A tyrosine stands on a helix of the target, a Holliday junction resolvase from Bacillales, beside a short strand and the helical stretch that ends the chain. These elements make up the site for a minibinder of 85 residues. All structures and outcomes described here are computed, with each effect derived by comparing scores for predicted interfaces, and none is measured.

Target sequence: MLIITENKLIDALEEYFTEHGFSVITKAKNRAPGIDLALFKNGVTLYIEAKGSVRNEYDTDPTIKPFTRNSVRNYVRKQITKLMEREEKGDGKNAFYIAAWPETPTYREEVNKKAKALSRLGYLHFWVQEDWSVKIEGPEADKLSQFVFKEVMQEL

Starting binder sequence: QKIVVPLPFLSDDMQKLFNKLINLFADPDVSFTELLRAAKEFLRAVKKMSPDDRKKLKKEFKKIYEKIWKNSRSSFDIFDDDDDQ

Predicted complex (target, then binder):
């Protein structure tokens, strides 16, 4: 089970994607307003709402326990709403709306309860693993893989 | 299912990198971090290839798009790009 703060999760995603040529459009940490992380490369925008498995204070106090199921349920609802609000403001072109979760049984269970609706909305999930790898799930995952294919083609 | 596309102009090492990458593109359960890493490794190796071999590889790559994403509703039009424009 991955124990990670929201701030560390955002930092890890930022570091990973900038290492692969994405530029940071916006970044918000702690209680700052706006999207947690927005990244851009070659006309494609990734809007990422991230949530950790433990409060940010865990970074300075490791006795803090991971979120309860009730808290996780509320955070899943909140992150979806934030993505909906971001999508409403966007122009809809070449944008991916992504919820990033630590790979925990509780997040898996709570997200699975909304899987059909999330699929119809076209939102992606980044499941961050204990080894810090990222699994993509969602109906638009093929389009993101096709973006990587286009990037490879252009560099040939 | 493992996809193998033998290309005689590729070295053995380049052939392995190419096959690895196309299988990651074709994998419905792909690790995105693994895909990006494989693409970076492949492109690093491509930079050592002759311009003629790179052009041949690009033609083969276009064929693979159709093989993997036949009937896909992609918004990216990678086959209308003309590199000489």
């Amino acid at each position: 089970m991955l124990i990670i703060t929201e701030n560390k999760l955002i930092d890890a995603l930022e570091e990973y994607f900038t290492e692969h040529g994405f530029s940071v459009i916006t970044k918000a940490k702690n209680r700052a307003p706006g999207i947690d992380l927005a990244l851009f490369k070659n006309g494609v925008t990734l809007y990422i709402e991230a949530k950790g498995s433990v409060r940010n204070e865990y970074d300075t106090d490791p006795t803090i326990k991971p979120f309860t199921r009730n808290s996780v349920r509320n955070y899943v609802r909140k992150q979806i709403t934030k993505l909906m609000e971001r999508e409403e403001k966007g122009d809809g072109k070449n944008a991916f709306y992504i919820a990033a979760w630590p790979e925990t049984p509780t997040y898996r269970e709570e997200v699975n309860k909304k899987a059909k609706a999330l699929s119809r909305l076209g939102y992606l999930h980044f499941w961050v693993q204990e080894d810090w790898s990222v699994k993509i799930e969602g109906p638009e995952a093929d389009k993101l893989s096709q973006f990587v294919f286009k990037e490879v083609m252009q560099e040939l | 299912q493992k996809i193998v596309v033998p290309l005689p102009f590729l070295s053995d090492d380049m052939q392995k990198l190419f096959n690895k990458l196309i299988n990651l593109f074709a994998d419905p359960d792909v690790s995105f971090t693994e895909l990006l890493r494989a693409a970076k490794e492949f492109l690093r190796a491509v930079k050592k290839m002759s311009p003629d071999d790179r052009k041949k590889l690009k033609k083969e790559f276009k064929k693979i798009y159709e093989k993997i994403w036949k009937n896909s509703r992609s918004s990216f039009d990678i086959f209308d790009d003309d590199d000489d424009q």

The binder's second helix begins against that tyrosine, Y16, and the target's strand around V134. Its first and third helices lie against the target's terminal stretch, which includes V148, F149, V152 and M153. Each variant makes one mutation in the running best, initially the starting design, and is compared with it.

The first variant changes L to V at position 21, in the binder's first helix, where the leucine rests against the target's V152. Predicted affinity is essentially unchanged, and the mutation is not kept. The shorter valine has no steady contact with the target, and the binder's L35 loses touch with the target's S145. The leucine may be dispensable because the binder's F42, L43 and F61 also cover V152.

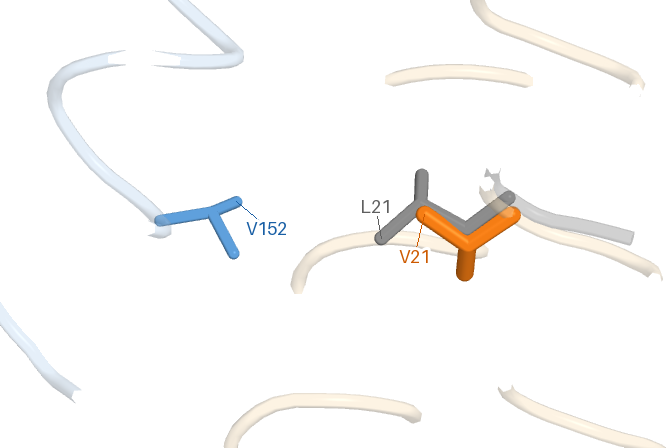
L to V at binder position 21 beside the target's V152, with the old side chain in gray, the new one in orange and target residues in blue. In every panel, a dashed line is a polar contact in that particular model; the discussion ignores those that don't recur across predictions.

Next comes F to Y at position 32, at the start of the second helix. The phenylalanine nestles among the target's F17, I136, L144 and V148, and its backbone forms a hydrogen bond with that of V134. This variant is predicted to bind more weakly and is set aside. Tyrosine retains those contacts and adds a backbone hydrogen bond to the target's Y16, although the binder's T33 stops packing against V134. The likely difficulty is that a hydroxyl adds both bulk and polarity to a pocket lined with hydrocarbon.

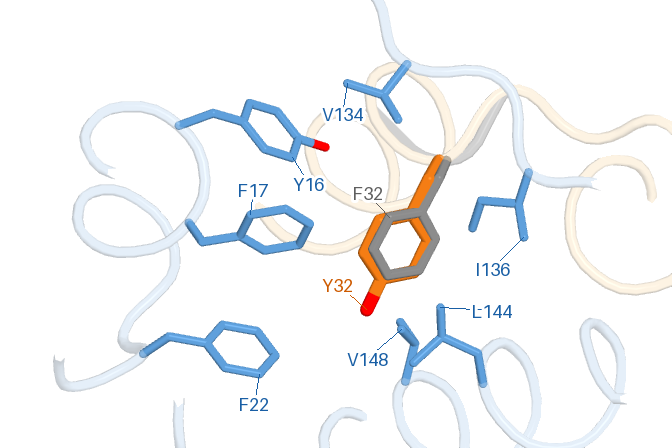
F to Y at binder position 32, with the target's Y16, F17, V134, I136, L144 and V148.

Another variant puts a flexible amide in place of the same pocket-filling ring, F to Q at position 32. Predicted affinity falls sharply, and the phenylalanine stays. The complex cannot be modelled with confidence, so there are no new contacts to interpret. Glutamine presumably lacks the broad nonpolar surface that holds the binder here.

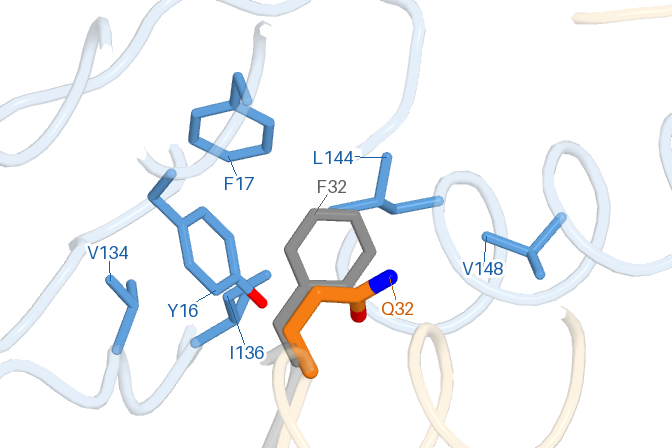
F to Q at binder position 32, with the target's F17, I136, L144 and V148.

In the first helix, F to Y at position 25 alters a ring that lies against the target's V148 and F149. The mutation is expected to hurt severely and is rejected. Tyrosine keeps the packing and hydrogen bonds to the backbone of both residues, while the binder's L57 gains contact with the target's L156. These gains do not explain the outcome. One possibility is that removing the hydroxyl from water and fitting it against the helix costs more than its bonds repay.

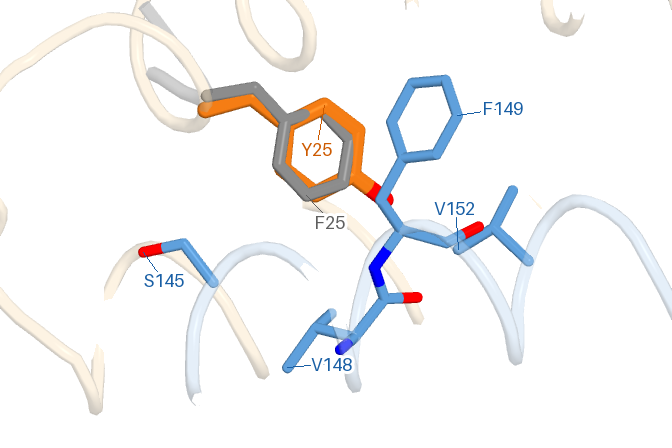
F to Y at binder position 25, with the target's S145, V148, F149 and V152.

The mutation S to E at position 74 lies in the loop after the third helix, where serine only grazes the target's Q146. The score is about level, so the running best is unchanged. Glutamate packs against the target's K143 and forms a salt bridge with it, but also comes near the negatively charged E140. Attraction and repulsion may offset each other, and exposed salt bridges often contribute little.

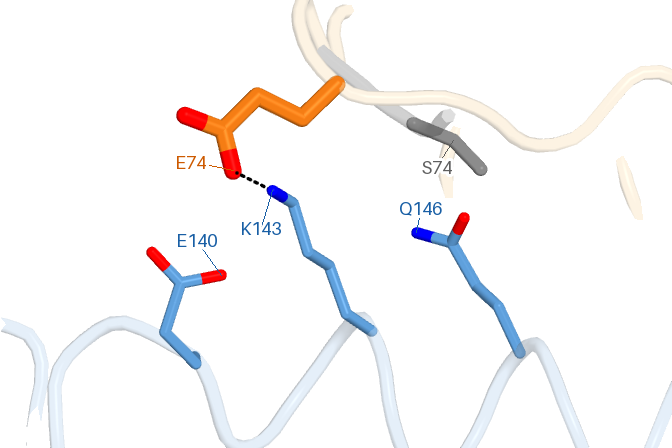
S to E at binder position 74, with the target's E140, K143 and Q146.

In the third helix, Y to H at position 65 shrinks a ring that touches the target's Q146 and F149. Predicted affinity holds steady, and the mutation is not carried forward. Histidine gives up Q146 but remains against F149, which suggests that a smaller ring provides enough coverage here.

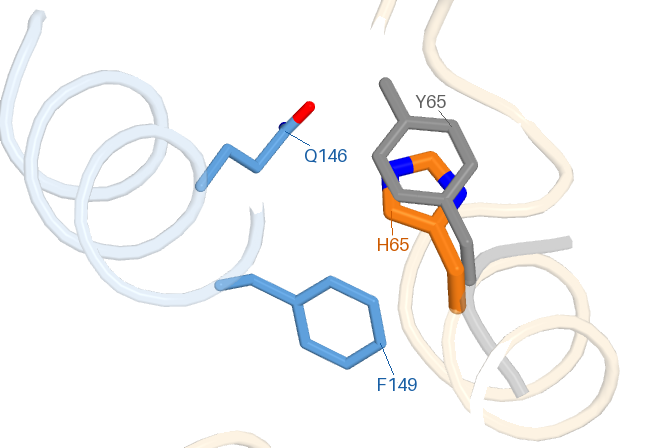
Y to H at binder position 65, with the target's Q146 and F149.

The next variant changes T to Q at position 33, in the second helix. Threonine packs against the target's Y16, S133 and V134, with its backbone hydrogen bonded to Y16 and its hydroxyl to the backbone of V134. The variant is far inferior by the score and is discarded. Glutamine bonds to Y16 and to the backbone of S133, but loses both the bond and the packing with V134. It is probably too long to reproduce the close fit of threonine against the strand.

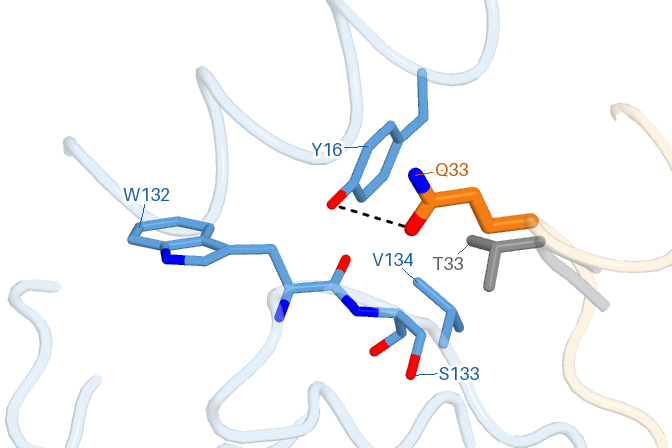
T to Q at binder position 33, with the target's Y16, W132, S133 and V134.

With T to V at position 33, the hydroxyl that bonds to the target's V134 becomes a methyl of similar size. Predicted affinity falls, though less than with glutamine, and threonine is retained. Valine preserves the packing and the backbone bond to the target's Y16, losing only the side-chain bond to V134. Together, the two substitutions suggest that this position needs both a compact shape and a hydroxyl able to reach the strand.

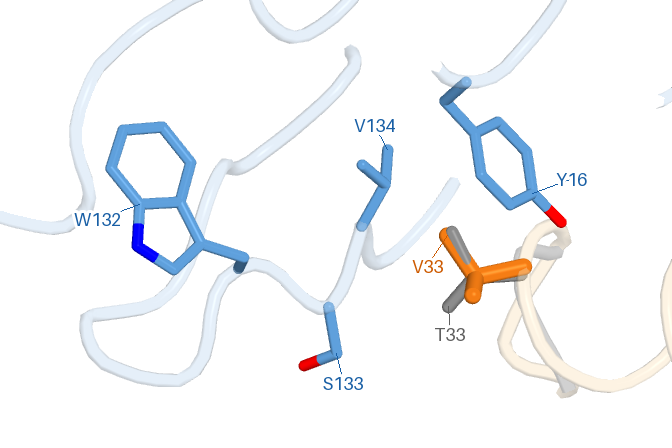
T to V at binder position 33, with the target's Y16, S133 and V134.

In the third helix, K to W at position 62 replaces a lysine that leans on the target's M153. The mutation is expected to make little difference and is left out. Tryptophan touches the same methionine and finds no other partner, so its extra surface apparently goes unused.

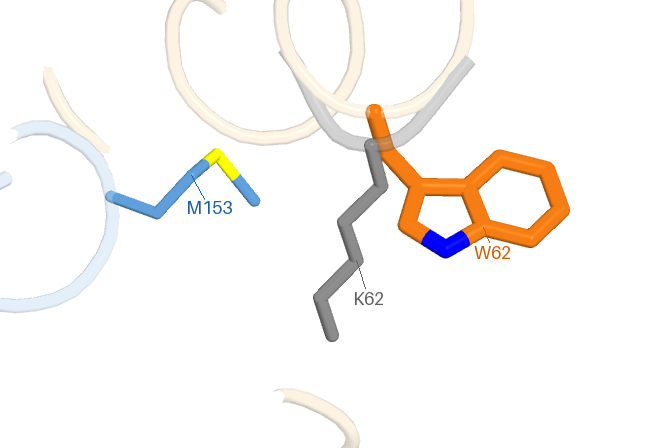
K to W at binder position 62, with the target's M153.

Further along that helix, W to Y at position 69 reduces a ring system spanning the target's S145, Q146 and F149. The variant is comparable by the score, and tryptophan stays. Tyrosine keeps Q146 and F149 but loses S145. Elsewhere, the binder's Y65 gains a hydrogen bond to Q146 and its K58 releases the target's M153. Either aromatic residue seems able to cover this patch.

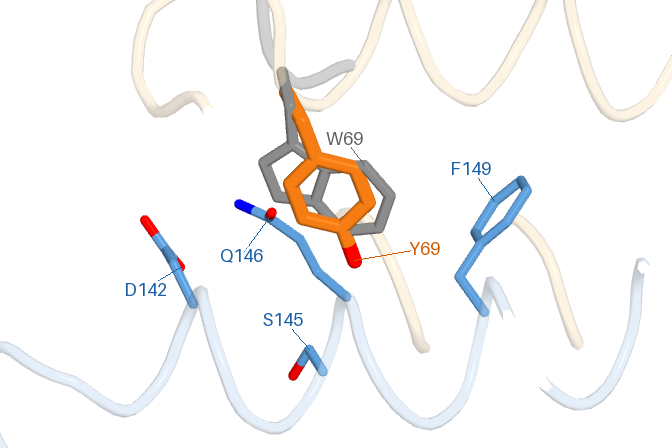
W to Y at binder position 69, with the target's D142, S145, Q146 and F149.

The mutation S to V at position 31 falls in the loop before the second helix, where serine brushes the target's S133 and V134. Predicted affinity rises, and this variant becomes the running best. Valine itself makes only glancing contact with those residues and the target's K135. The larger change is next door, where the binder's V30 now packs against the target's I136 and forms a backbone-to-backbone hydrogen bond with it.

Valine branches close to the backbone and favors an extended conformation, so it may help the loop lie along the target's strand. The predicted gain comes even though the binder's D29 now approaches the like charge of the target's E137.

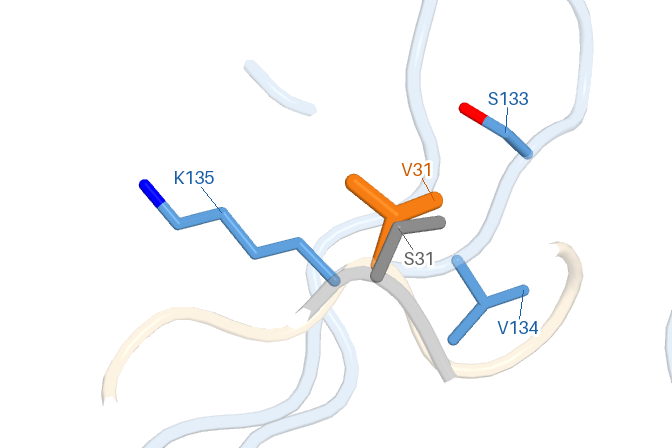
S to V at binder position 31, with the target's S133, V134 and K135.

On this new background, R to K at position 54 changes a third-helix arginine that, in the starting design, hydrogen bonds to the backbone of the target's E155. Predicted affinity barely moves, and the mutation is not adopted. Lysine keeps the positive charge but makes no lasting target contact, implying that the arginine adds little at this end of the site.

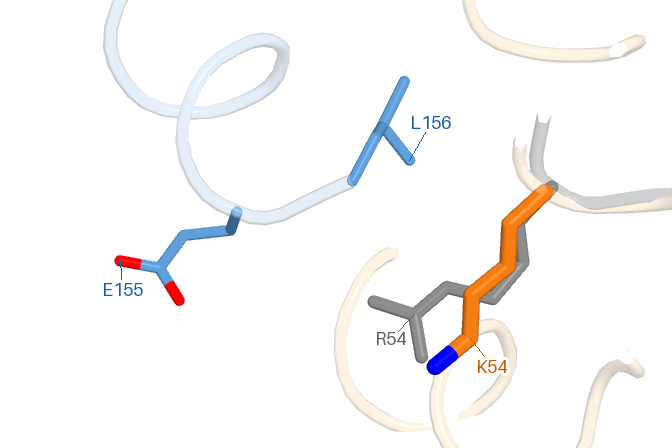
R to K at binder position 54, with the target's E155 and L156.

The converse exchange, K to R at position 40, affects a second-helix lysine that just reaches the target's E19 and H20. The variant is predicted to bind about as tightly as the running best and does not replace it. Arginine is equally peripheral, probably leaving its charge mostly in water. The binder's D29 is no longer close to the target's E137, with no evident benefit.

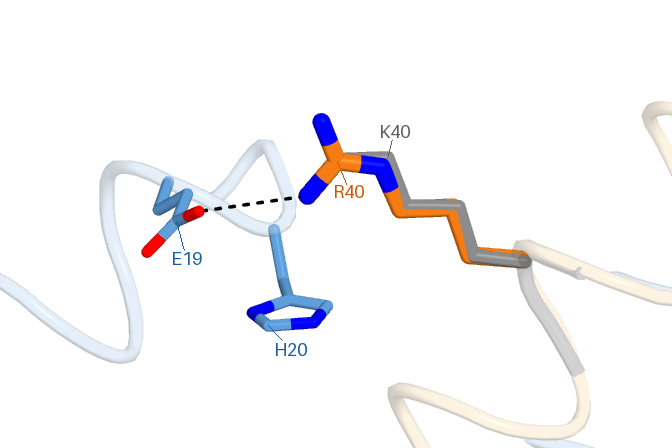
K to R at binder position 40, with the target's E19 and H20.

In the binder's trailing loop, F to I at position 76 removes a ring that packs against the target's K143. The score is much the same, and the running best stands. Isoleucine touches both K143 and Q146 of the target, and the binder's Y65 gains a hydrogen bond to Q146. The aromatic ring therefore seems unnecessary.

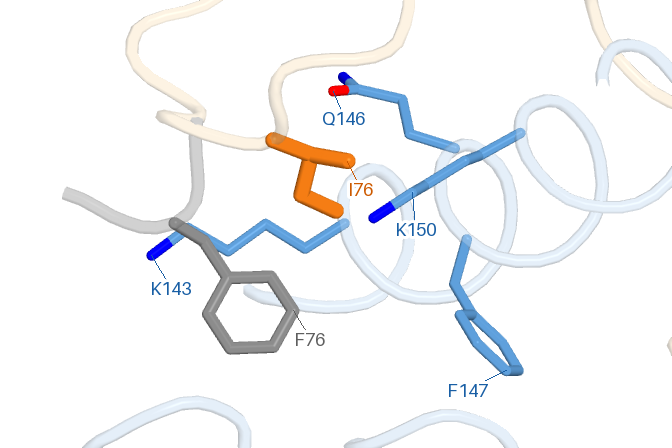
F to I at binder position 76, with the old binder laid onto the new pose and the target's K143, Q146, F147 and K150.

A smaller replacement for the ring against the target's K143 follows, F to V at position 76. Predicted affinity again stays level, and phenylalanine remains. Valine has no persistent target contact, so this position appears to contribute little. The backbone bond between the binder's V30 and the target's I136 also disappears, a caution against crediting that bond alone for the earlier gain.

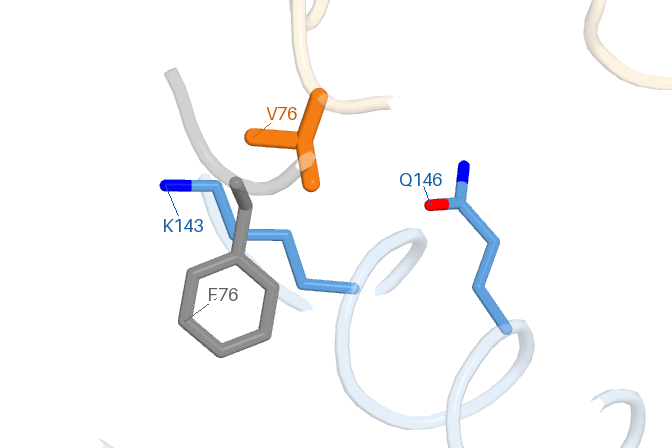
F to V at binder position 76, with the old binder laid onto the new pose and the target's K143 and Q146.

The mutation F to H at position 32 returns to the pocket formed by the target's F17, I136, L144 and V148. This variant is predicted to bind much more weakly and is dropped. Histidine keeps the backbone bond with the target's V134 but no longer reaches V148. The binder's V30 and L36 lose their packing on I136 and F17, respectively, and new contacts from its I78 to the target's F147 and K150 do not compensate. All the replacements tried here are more polar than phenylalanine, which supports the inference that the pocket favors a fully nonpolar ring.

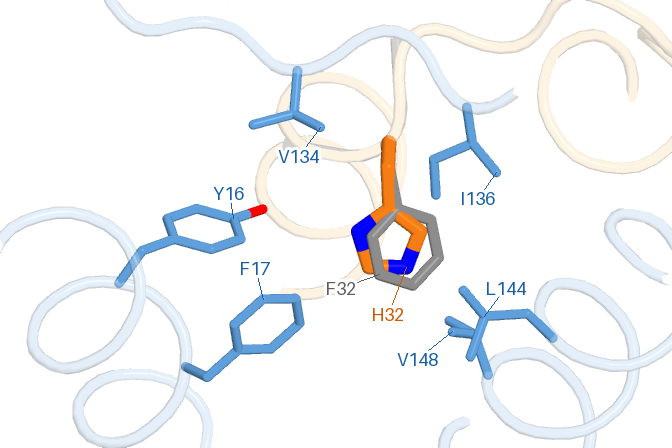
F to H at binder position 32, with the target's F17, V134, I136, L144 and V148.

In the loop preceding that residue, V to I at position 30 lengthens a residue that packs against the target's I136 and shares a backbone hydrogen bond with it. The variant is superior by the score and becomes the running best, carrying valine 31 with it. Isoleucine preserves both interactions and extends to the target's A141. The binder's I64 also meets the target's F149, and its D29 moves away from E137. The extra carbon plausibly fills nonpolar space while preserving the branching that suits an extended backbone.

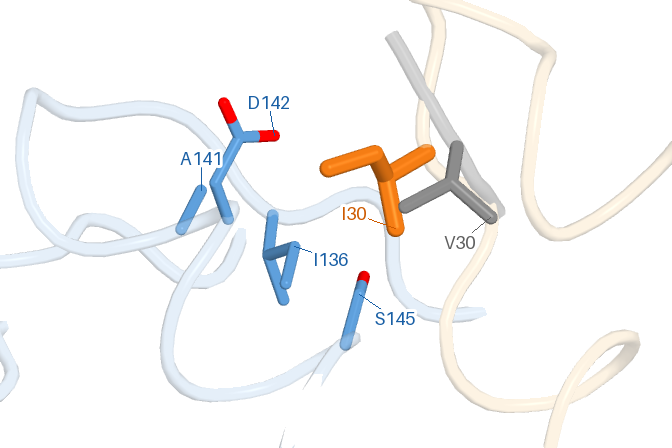
V to I at binder position 30, with the target's I136, A141, D142 and S145.

The mutation W to Y at position 69 is then tried on this background, where tryptophan touches the target's D142, S145, Q146 and F149. It is expected neither to help nor to hurt and is not kept. Tyrosine still packs on Q146 and F149, loses D142 and hydrogen bonds to S145. The binder's Y65 picks up the target's M153 as its K58 lets go, among other small shifts. As before, the position appears to accept either ring.

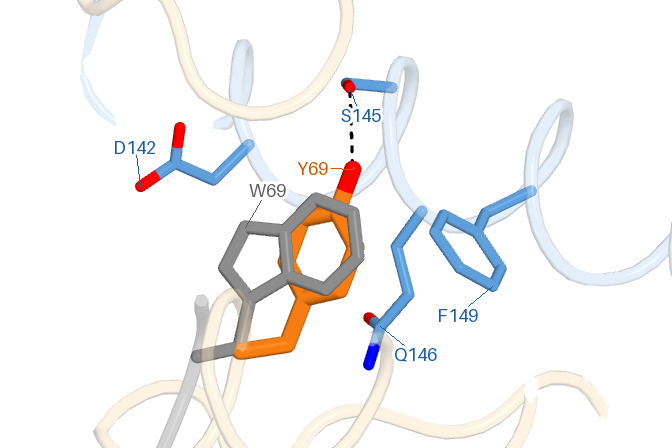
W to Y at binder position 69 in the design carrying I30 and V31, with the target's D142, S145, Q146 and F149.

The best design overall combines S to V at position 31 with V to I at position 30. It is predicted to bind far more tightly than the starting design, and its interface is modelled with confidence.

Final binder sequence: QKIVVPLPFLSDDMQKLFNKLINLFADPDIVFTELLRAAKEFLRAVKKMSPDDRKKLKKEFKKIYEKIWKNSRSSFDIFDDDDDQ

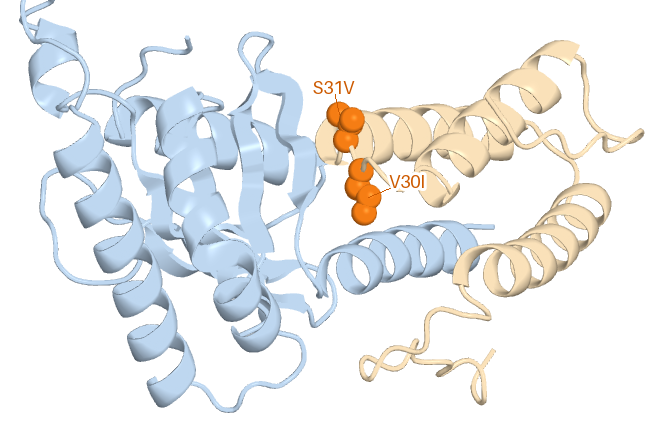
The final complex, with the target in pale blue, the binder in pale orange and the side chains that differ from the start as orange spheres.

For this target, the predictions favor a binder anchored by phenylalanine at position 32, among the target's F17, I136, L144 and V148, and by another at position 25, against V148 and F149. They favor threonine at position 33, with its hydroxyl bonded to the backbone of the target's V134. Branched nonpolar residues, isoleucine at 30 and valine at 31, suit the stretch that runs along the target's K135 and I136. The binder's L35, L36, F42, L43 and F61 supply further hydrophobic packing, although they are not tested by mutation.

Binder positions 21, 40, 54, 62, 65, 69, 74 and 76 tolerate the substitutions tried without a predicted gain. The changes to avoid are polar groups at 25 or 32, even where they add hydrogen bonds, and a longer or hydroxyl-free side chain at 33.